A phenylalanine near the C terminus of the target, a DUF7660 domain-containing protein from Micromonospora, sat where the heavy-chain loops of the starting antibody Fv converged. Both the structures and the effect of each edit were inferred by computer prediction, not measured.

Target: MAVWRRDAGEAAMAEDDNRPLKRVDSLDDLVTWLRWIADDVARDPDAVENMTTDRYLEACAAYLQDRSRLQKRAGHPLPAQPTWQLLADALHAGCFYE

Starting Fv: VH: EVQLVQSGAEVKKPGSSVKVSCKASGGTFSRSAISWVRQAPGQGLEWMGVITLKLGGTDYAQKFQGRVTITADESTSTAYMELSSLRSEDTAVYYCARGPPGLDSGHLDYWGQGTLVTVSS VL: NFMLTQPHSVSESPGKTVTISCTRSSGSIDLKYLQWYQQRPGSAPTTVIYRGSNRPSGVPDRFSGSIDSSSNSASLTISGLKTEDEADYYCQSYDLSTYEWVFGGGTKLTVL

Predicted starting complex, target first:
Amino acid sequence: MAVWRRDAGEAAMAEDDNRPLKRVDSLDDLVTWLRWIADDVARDPDAVENMTTDRYLEACAAYLQDRSRLQKRAGHPLPAQPTWQLLADALHAGCFYE
Amino acid sequence: EVQLVQSGAEVKKPGSSVKVSCKASGGTFSRSAISWVRQAPGQGLEWMGVITLKLGGTDYAQKFQGRVTITADESTSTAYMELSSLRSEDTAVYYCARGPPGLDSGHLDYWGQGTLVTVSS
Amino acid sequence: NFMLTQPHSVSESPGKTVTISCTRSSGSIDLKYLQWYQQRPGSAPTTVIYRGSNRPSGVPDRFSGSIDSSSNSASLTISGLKTEDEADYYCQSYDLSTYEWVFGGGTKLTVL
């Protein structure tokens, strides 16, 4: 969970209480997270905005760009080395971000 | 099924501020960007700014930079636009509109009914 | 910043086809960042085209959007005109350098 999101309304950002993990801090956590996203998408494909690989990848990029720009503006720039949590957030956002 | 309901019309004096609310129902508020667009009487549409709820960040049109503040309250599913230092040329209908959750979310799926703000002495 | 220039008004008869142009003054027009909105008198706008050529659910296929890179313009084409199409139409594009959306001046469509 990014510091920026906590500063901007952390209660709203924890919207899905059936998540398998509260934080993603390791490769094993990221694998668990990705498999949960895949299962969640399979259960409710109508909730996914980005149904094609190209739209998904573009959404991941748009999320990362927006997050980087907003965090820099707020004085909390993203670290040079990505955290496991940043990857987890972007890969989830790819399903619905534009 | 998504609906956006805005606060009522306001009459303001020059130099004052106005804060218009936009309450969303239906859909997932946190997976939205809320934009504000105004329209002066007999004129075209003018984009003011956007808030992305996923990240809580904003962008504003340069024309309004320093005078406009867009905020949101997740607990009430309500977005707000506050415009300060009002002038007579700020008389307009102010719309909120919802789109996908990016800052570059210009394709606005749902529009509020509009809020008339009249600025006169 | 750029401007989007639209004709002030266009008119055409029911059953015919009309095209409304939208020309971008600087920087390249981009399909990814192009919408068209319809506004009937007294109503909020509604989206008729997004991302250059996509129709939202409920918008008839007689509405279509296109881009011409050589003239740096977009077009909204409405075929089989109906009296209900009489409205103001606005194009919209994005300024990547300032991170703001820009509307065209609007076009009043009259169906005679």

Binder residues carry HC or LC for heavy or light chain, numbered sequentially along each; unprefixed residues are the target's.

The first step, HC K54M with HC L103I, left predicted binding about level with the start. In CDR-H2, the methionine removed a positive charge near R19 and traded F96 and Y97 for A93. In CDR-H3, the isoleucine lost the leucine's hold on D66 and L70, and the pose shifted. A gain and a loss may have cancelled; the start remained the running best.

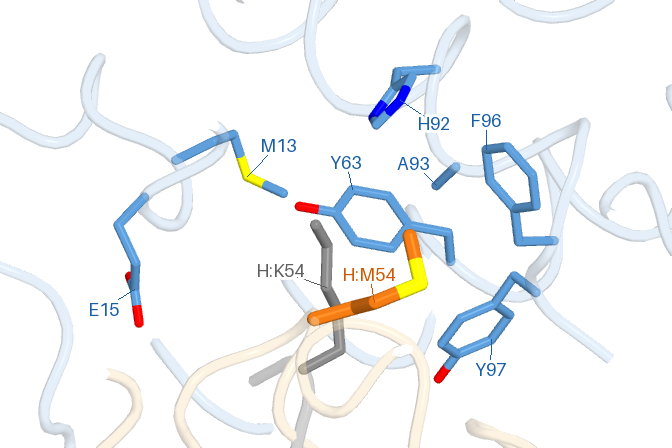
HC K54M near Y63, A93, F96 and Y97, with the old side chain gray, the new one orange and target residues blue. These views use one predicted model apiece and draw its polar contacts as dashes; the description keeps to bonds found in a majority of the models.

HC P101L made the design far less likely to bind, by the model. This CDR-H3 proline had rested against F96 and Y97, and without it the Fv could not be placed reliably. Its ring probably both stiffened the loop and fitted the aromatic surface.

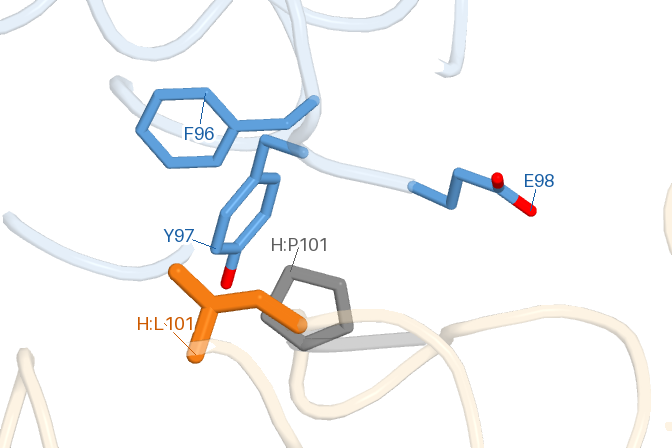
HC P101L beside F96, Y97 and E98.

HC K54M with LC Y99H outperformed the start in silico and became the running best. The methionine again reached A93, the CDR-L3 histidine kept the tyrosine's contact with R69, and HC L103 lost its backbone hydrogen bond to D66. Relief of repulsion near R19 is a plausible cause, though neither edit was tested alone.

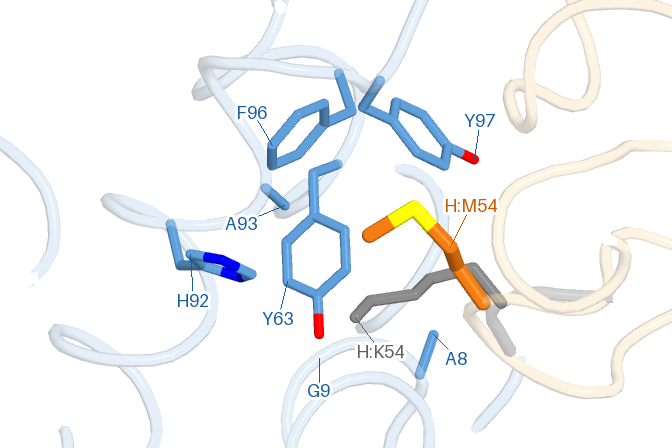
HC K54M among Y63, H92, A93, F96 and Y97.

With HC T58A and the reversion LC H99Y, predicted affinity increased, and both were kept. The CDR-H2 threonine's backbone had bonded to R73; in the shifted pose, the alanine lay loosely by A2, V3 and L70. LC Y99 met R73 rather than R69, HC M54 gained a backbone hydrogen bond to Y63, and HC D59 lost its salt bridge to R69. The benefit may have come from this reseating as a whole.

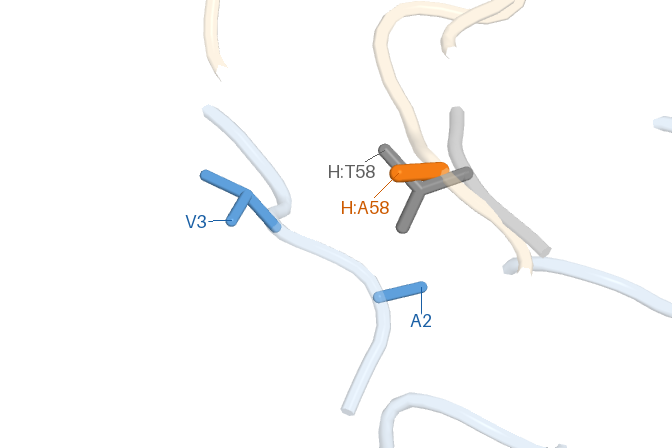
HC T58A near A2 and V3, with the old binder laid onto the new pose.

HC G57D and LC Y99F gave weaker predicted binding. Where the CDR-H2 glycine had only grazed V3 and L70, the aspartate leaned on L70 and paired with R73, while the phenylalanine lay against R69. HC D59 regained R69, but HC M54 lost its bond to Y63. The added salt bridges apparently did not pay for a return toward the earlier arrangement.

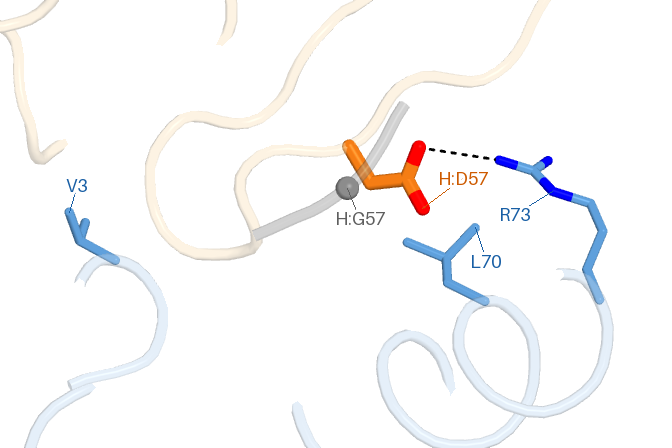
HC G57D with V3, L70 and R73.

The modelled interface deteriorated sharply with HC G57A and HC L103W. Both positions kept their partners, but HC M54 lost its bond to Y63 and HC L55 came away from D66. Extra bulk at either position may have displaced CDR-H2.

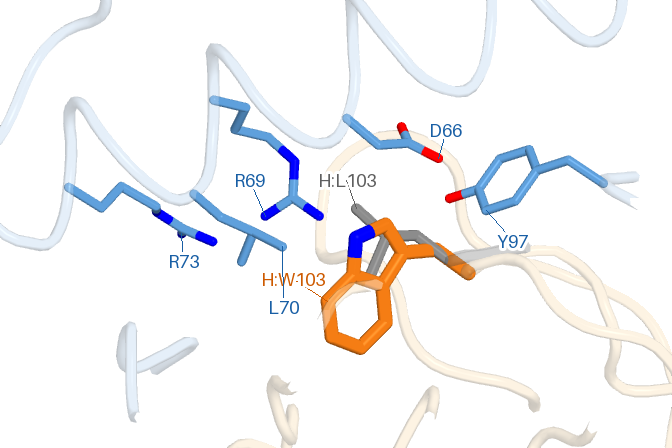
HC L103W beside D66, R69, L70, R73 and Y97.

HC P100Y with LC L31D underperformed the running best in silico. The tyrosine gave up the proline's contact with E98, and as the pose moved, HC L103 left L70. The CDR-L1 position had no lasting contact before or after, so suspicion falls more naturally on a reshaped CDR-H3.

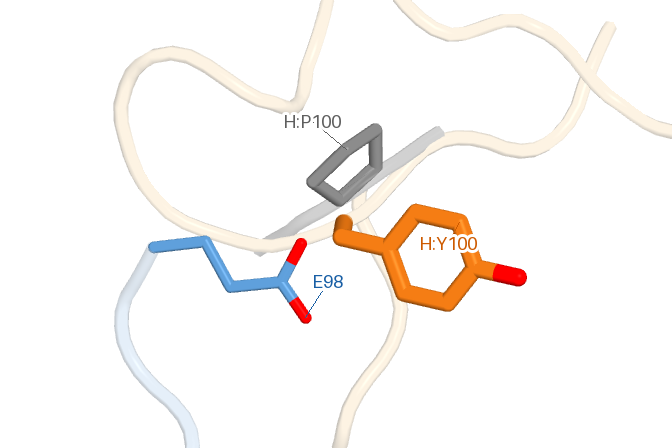
HC P100Y near E98.

After HC R31S and HC L55R, predicted binding was much weaker, and no dependable pose emerged. HC R31, in CDR-H1, had lain against F96, while HC L55 had nestled among Y63, D66, R67, L70 and Y97. A positive charge there, beside R67, was probably costly, though the other edit may have contributed.

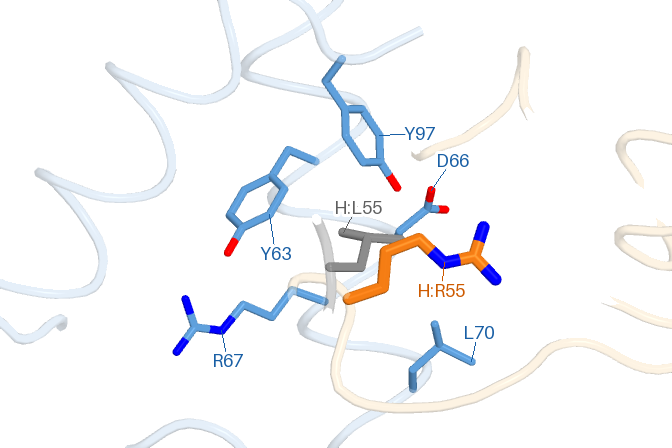
HC L55R among Y63, D66, R67, L70 and Y97.

The next step, HC G57S with HC G102Y, decreased predicted affinity steeply. The glycines had made only glancing contacts, the first with V3 and L70 and the second with Y97 and E98, yet the complex now had no well-defined arrangement. Either position may have lacked room for its new side chain.

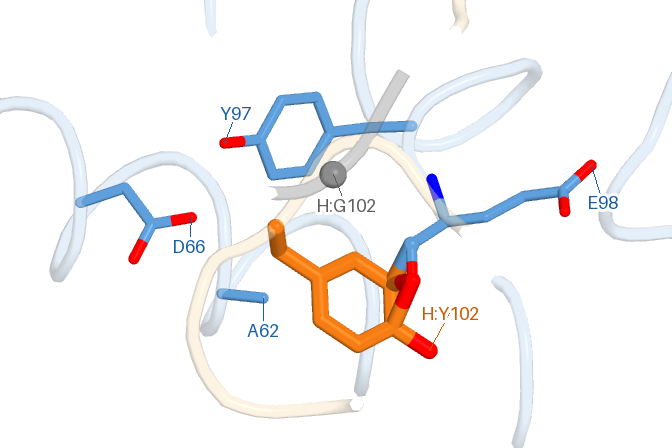
HC G102Y near A62, D66, Y97 and E98.

HC G102S with HC D104E improved the modelled interface, and both CDR-H3 edits were carried forward. The serine settled against E98, which the glycine had merely brushed, and HC P101 gained a main-chain hydrogen bond to it. The glutamate made no persistent contact, whereas the aspartate had skimmed E98. Closer packing or less repulsion between acids could explain the gain.

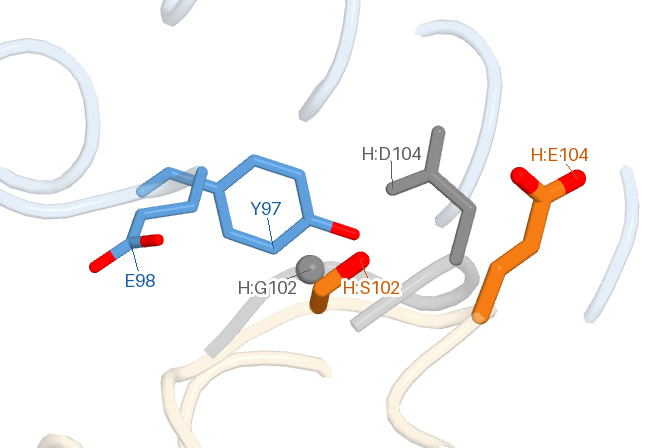
HC G102S and HC D104E beside Y97 and E98.

With HC L55D and HC G57K, the Fv was far less likely to bind, by the model. In a different pose, the aspartate bonded to Y63 and formed a salt bridge with R67, which the lysine also touched. The leucine's contacts with D66, L70 and Y97 were gone, suggesting that polar pairing was a poor substitute for buried hydrocarbon.

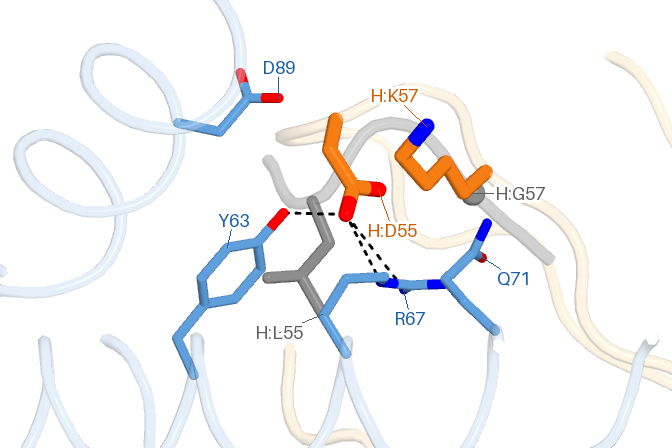
HC L55D and HC G57K near Y63, R67, Q71 and D89, with the old binder laid onto the new pose.

HC T52Y alone gave stronger predicted binding and joined the running best. The CDR-H2 threonine had made no consistent contact, but the tyrosine reached L70, probably covering more of that hydrophobic side chain. HC M54 exchanged F96 for Y97, HC S102 also gained Y97, and HC P101 now rested on E98 without its hydrogen bond.

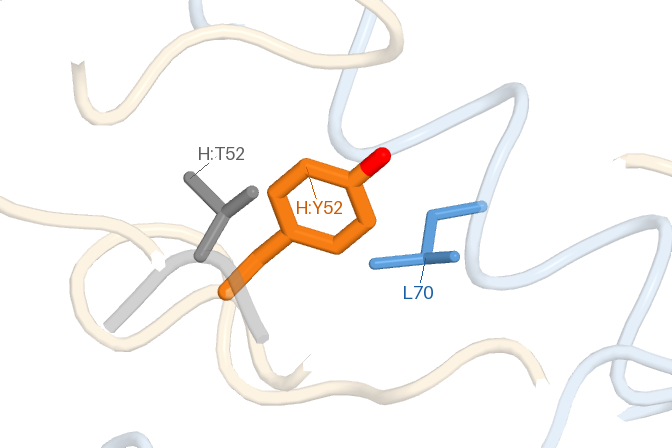
HC T52Y beside L70.

HC M54L with HC L103F underperformed in silico by a wide margin. The branched leucine lost the methionine's contact with A93 and its backbone bond to Y63. The phenylalanine still touched D66 and L70, but lost R69, R73 and the backbone bonds to D66 and Y97. The shifted pose also undid the strand-like pairing of HC G56, HC A58 and HC Y60 with R5, V3 and M1. Shape seemed to matter as well as hydrophobicity.

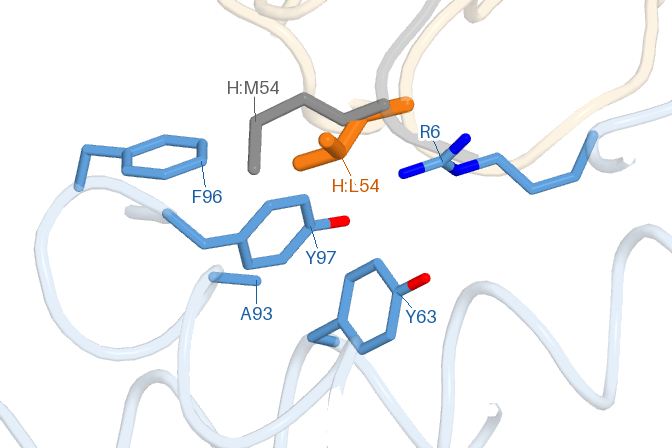
HC M54L among R6, Y63, A93, F96 and Y97.

HC I51Y left predicted affinity essentially unchanged and was not kept. The tyrosine reached R5 from a CDR-H2 position that had been out of contact, but this brought no evident benefit.

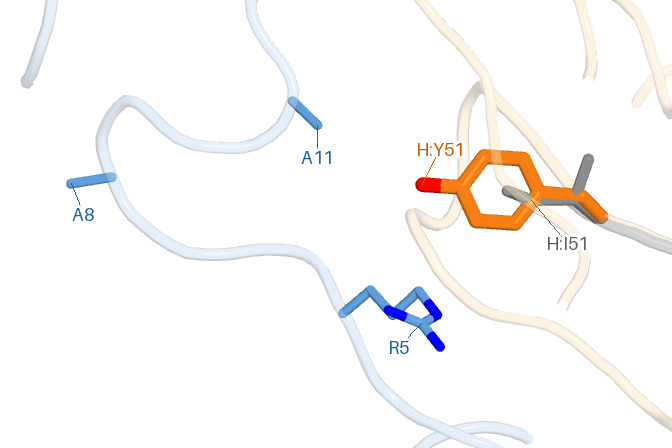
HC I51Y near R5, A8 and A11.

HC F29L with HC A58V roughly tied the running best in silico, and neither was retained. CDR-H1 lost the backbone bond from HC F29 to E15, while the valine preserved the alanine's main-chain pairing with V3, an interaction that needs no particular side chain.

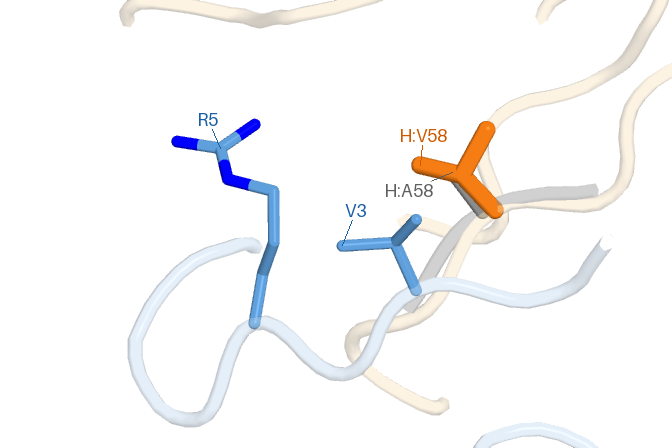
HC A58V beside V3 and R5.

When HC F29L came with LC Y94K, predicted affinity decreased. The bond to E15 disappeared again, as did the CDR-L3 tyrosine's faint contact with R73; HC E104 lost a salt bridge to R73, and HC L103 left L70. The preceding step points to the lysine, perhaps unwelcome near the target's arginines, without proving it responsible.

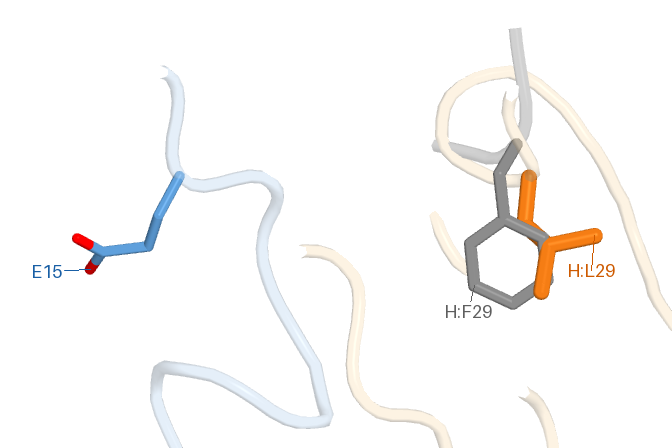
HC F29L near E15.

The modelled interface held steady with HC S102M, so the serine stayed. The methionine lay against Y97 and E98 but lacked the serine's hydrogen bond to the E98 backbone. HC P100 and HC P101 left E98, and HC L103 lost its bond to D66, so new packing may simply have offset the losses.

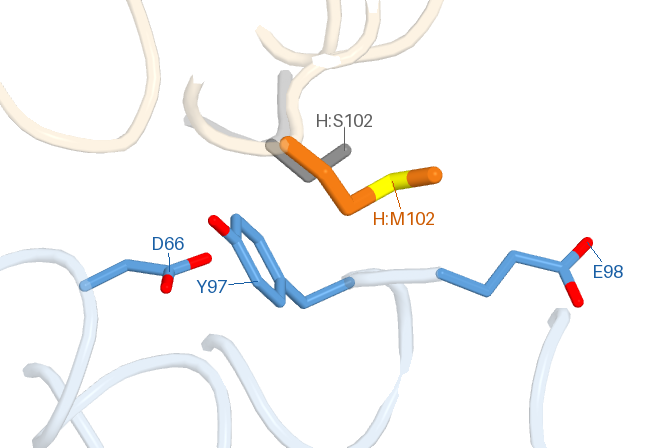
HC S102M with D66, Y97 and E98.

HC L55F with HC D59F made predicted binding far weaker. HC F55 kept the leucine's partners and added W4, while HC F59 traded the salt bridge with R73 for contact with L70. Backbone bonds from HC M54 to Y63 and from HC Y60 to M1 were lost. Crowding by the rings, the missing charge, or both could account for this.

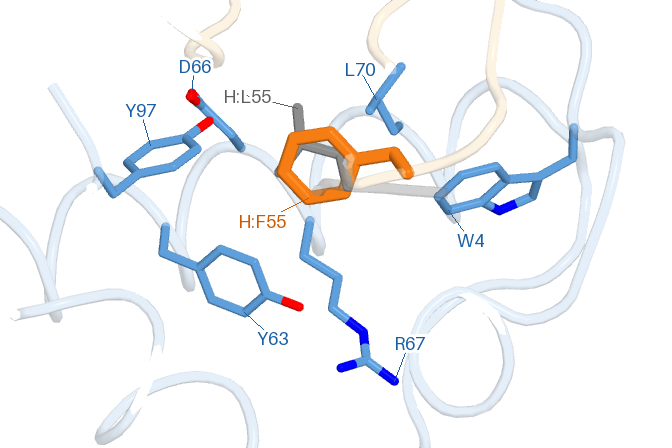
HC L55F among W4, Y63, D66, R67, L70 and Y97.

The best design overall carried HC T52Y, HC K54M, HC T58A, HC G102S and HC D104E with the original light chain, and far outperformed the start in silico, with a confidently modelled interface.

Its sequence: VH: EVQLVQSGAEVKKPGSSVKVSCKASGGTFSRSAISWVRQAPGQGLEWMGVIYLMLGGADYAQKFQGRVTITADESTSTAYMELSSLRSEDTAVYYCARGPPSLESGHLDYWGQGTLVTVSS VL: NFMLTQPHSVSESPGKTVTISCTRSSGSIDLKYLQWYQQRPGSAPTTVIYRGSNRPSGVPDRFSGSIDSSSNSASLTISGLKTEDEADYYCQSYDLSTYEWVFGGGTKLTVL

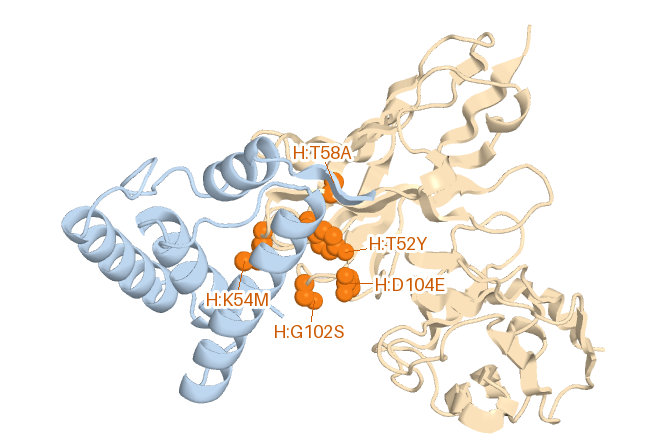
The whole final complex, with the target pale blue, the binder pale orange and side chains that differ from the start as orange spheres.

Against this target, the predictions favored an interface carried by CDR-H2 and CDR-H3. Its core was well-fitted hydrophobic packing: HC L55 among Y63, R67, L70 and Y97, HC M54 on A93 and Y97, HC L103 across D66 and L70, and HC Y52 on L70, the only gain traced to a single edit. Around that core, they favored a CDR-H2 backbone paired with the target's N-terminal strand, with alanine or valine at HC 58; the acids HC D59 and HC E104 facing the R69 and R73 patch; and HC P100 and HC P101 against the C terminus, followed by serine or methionine. They disfavored replacing HC P101 and, on the evidence of paired edits only, putting charge or an aromatic ring at HC 55, an aromatic ring at HC 103, or any of the tested side chains in place of HC G57.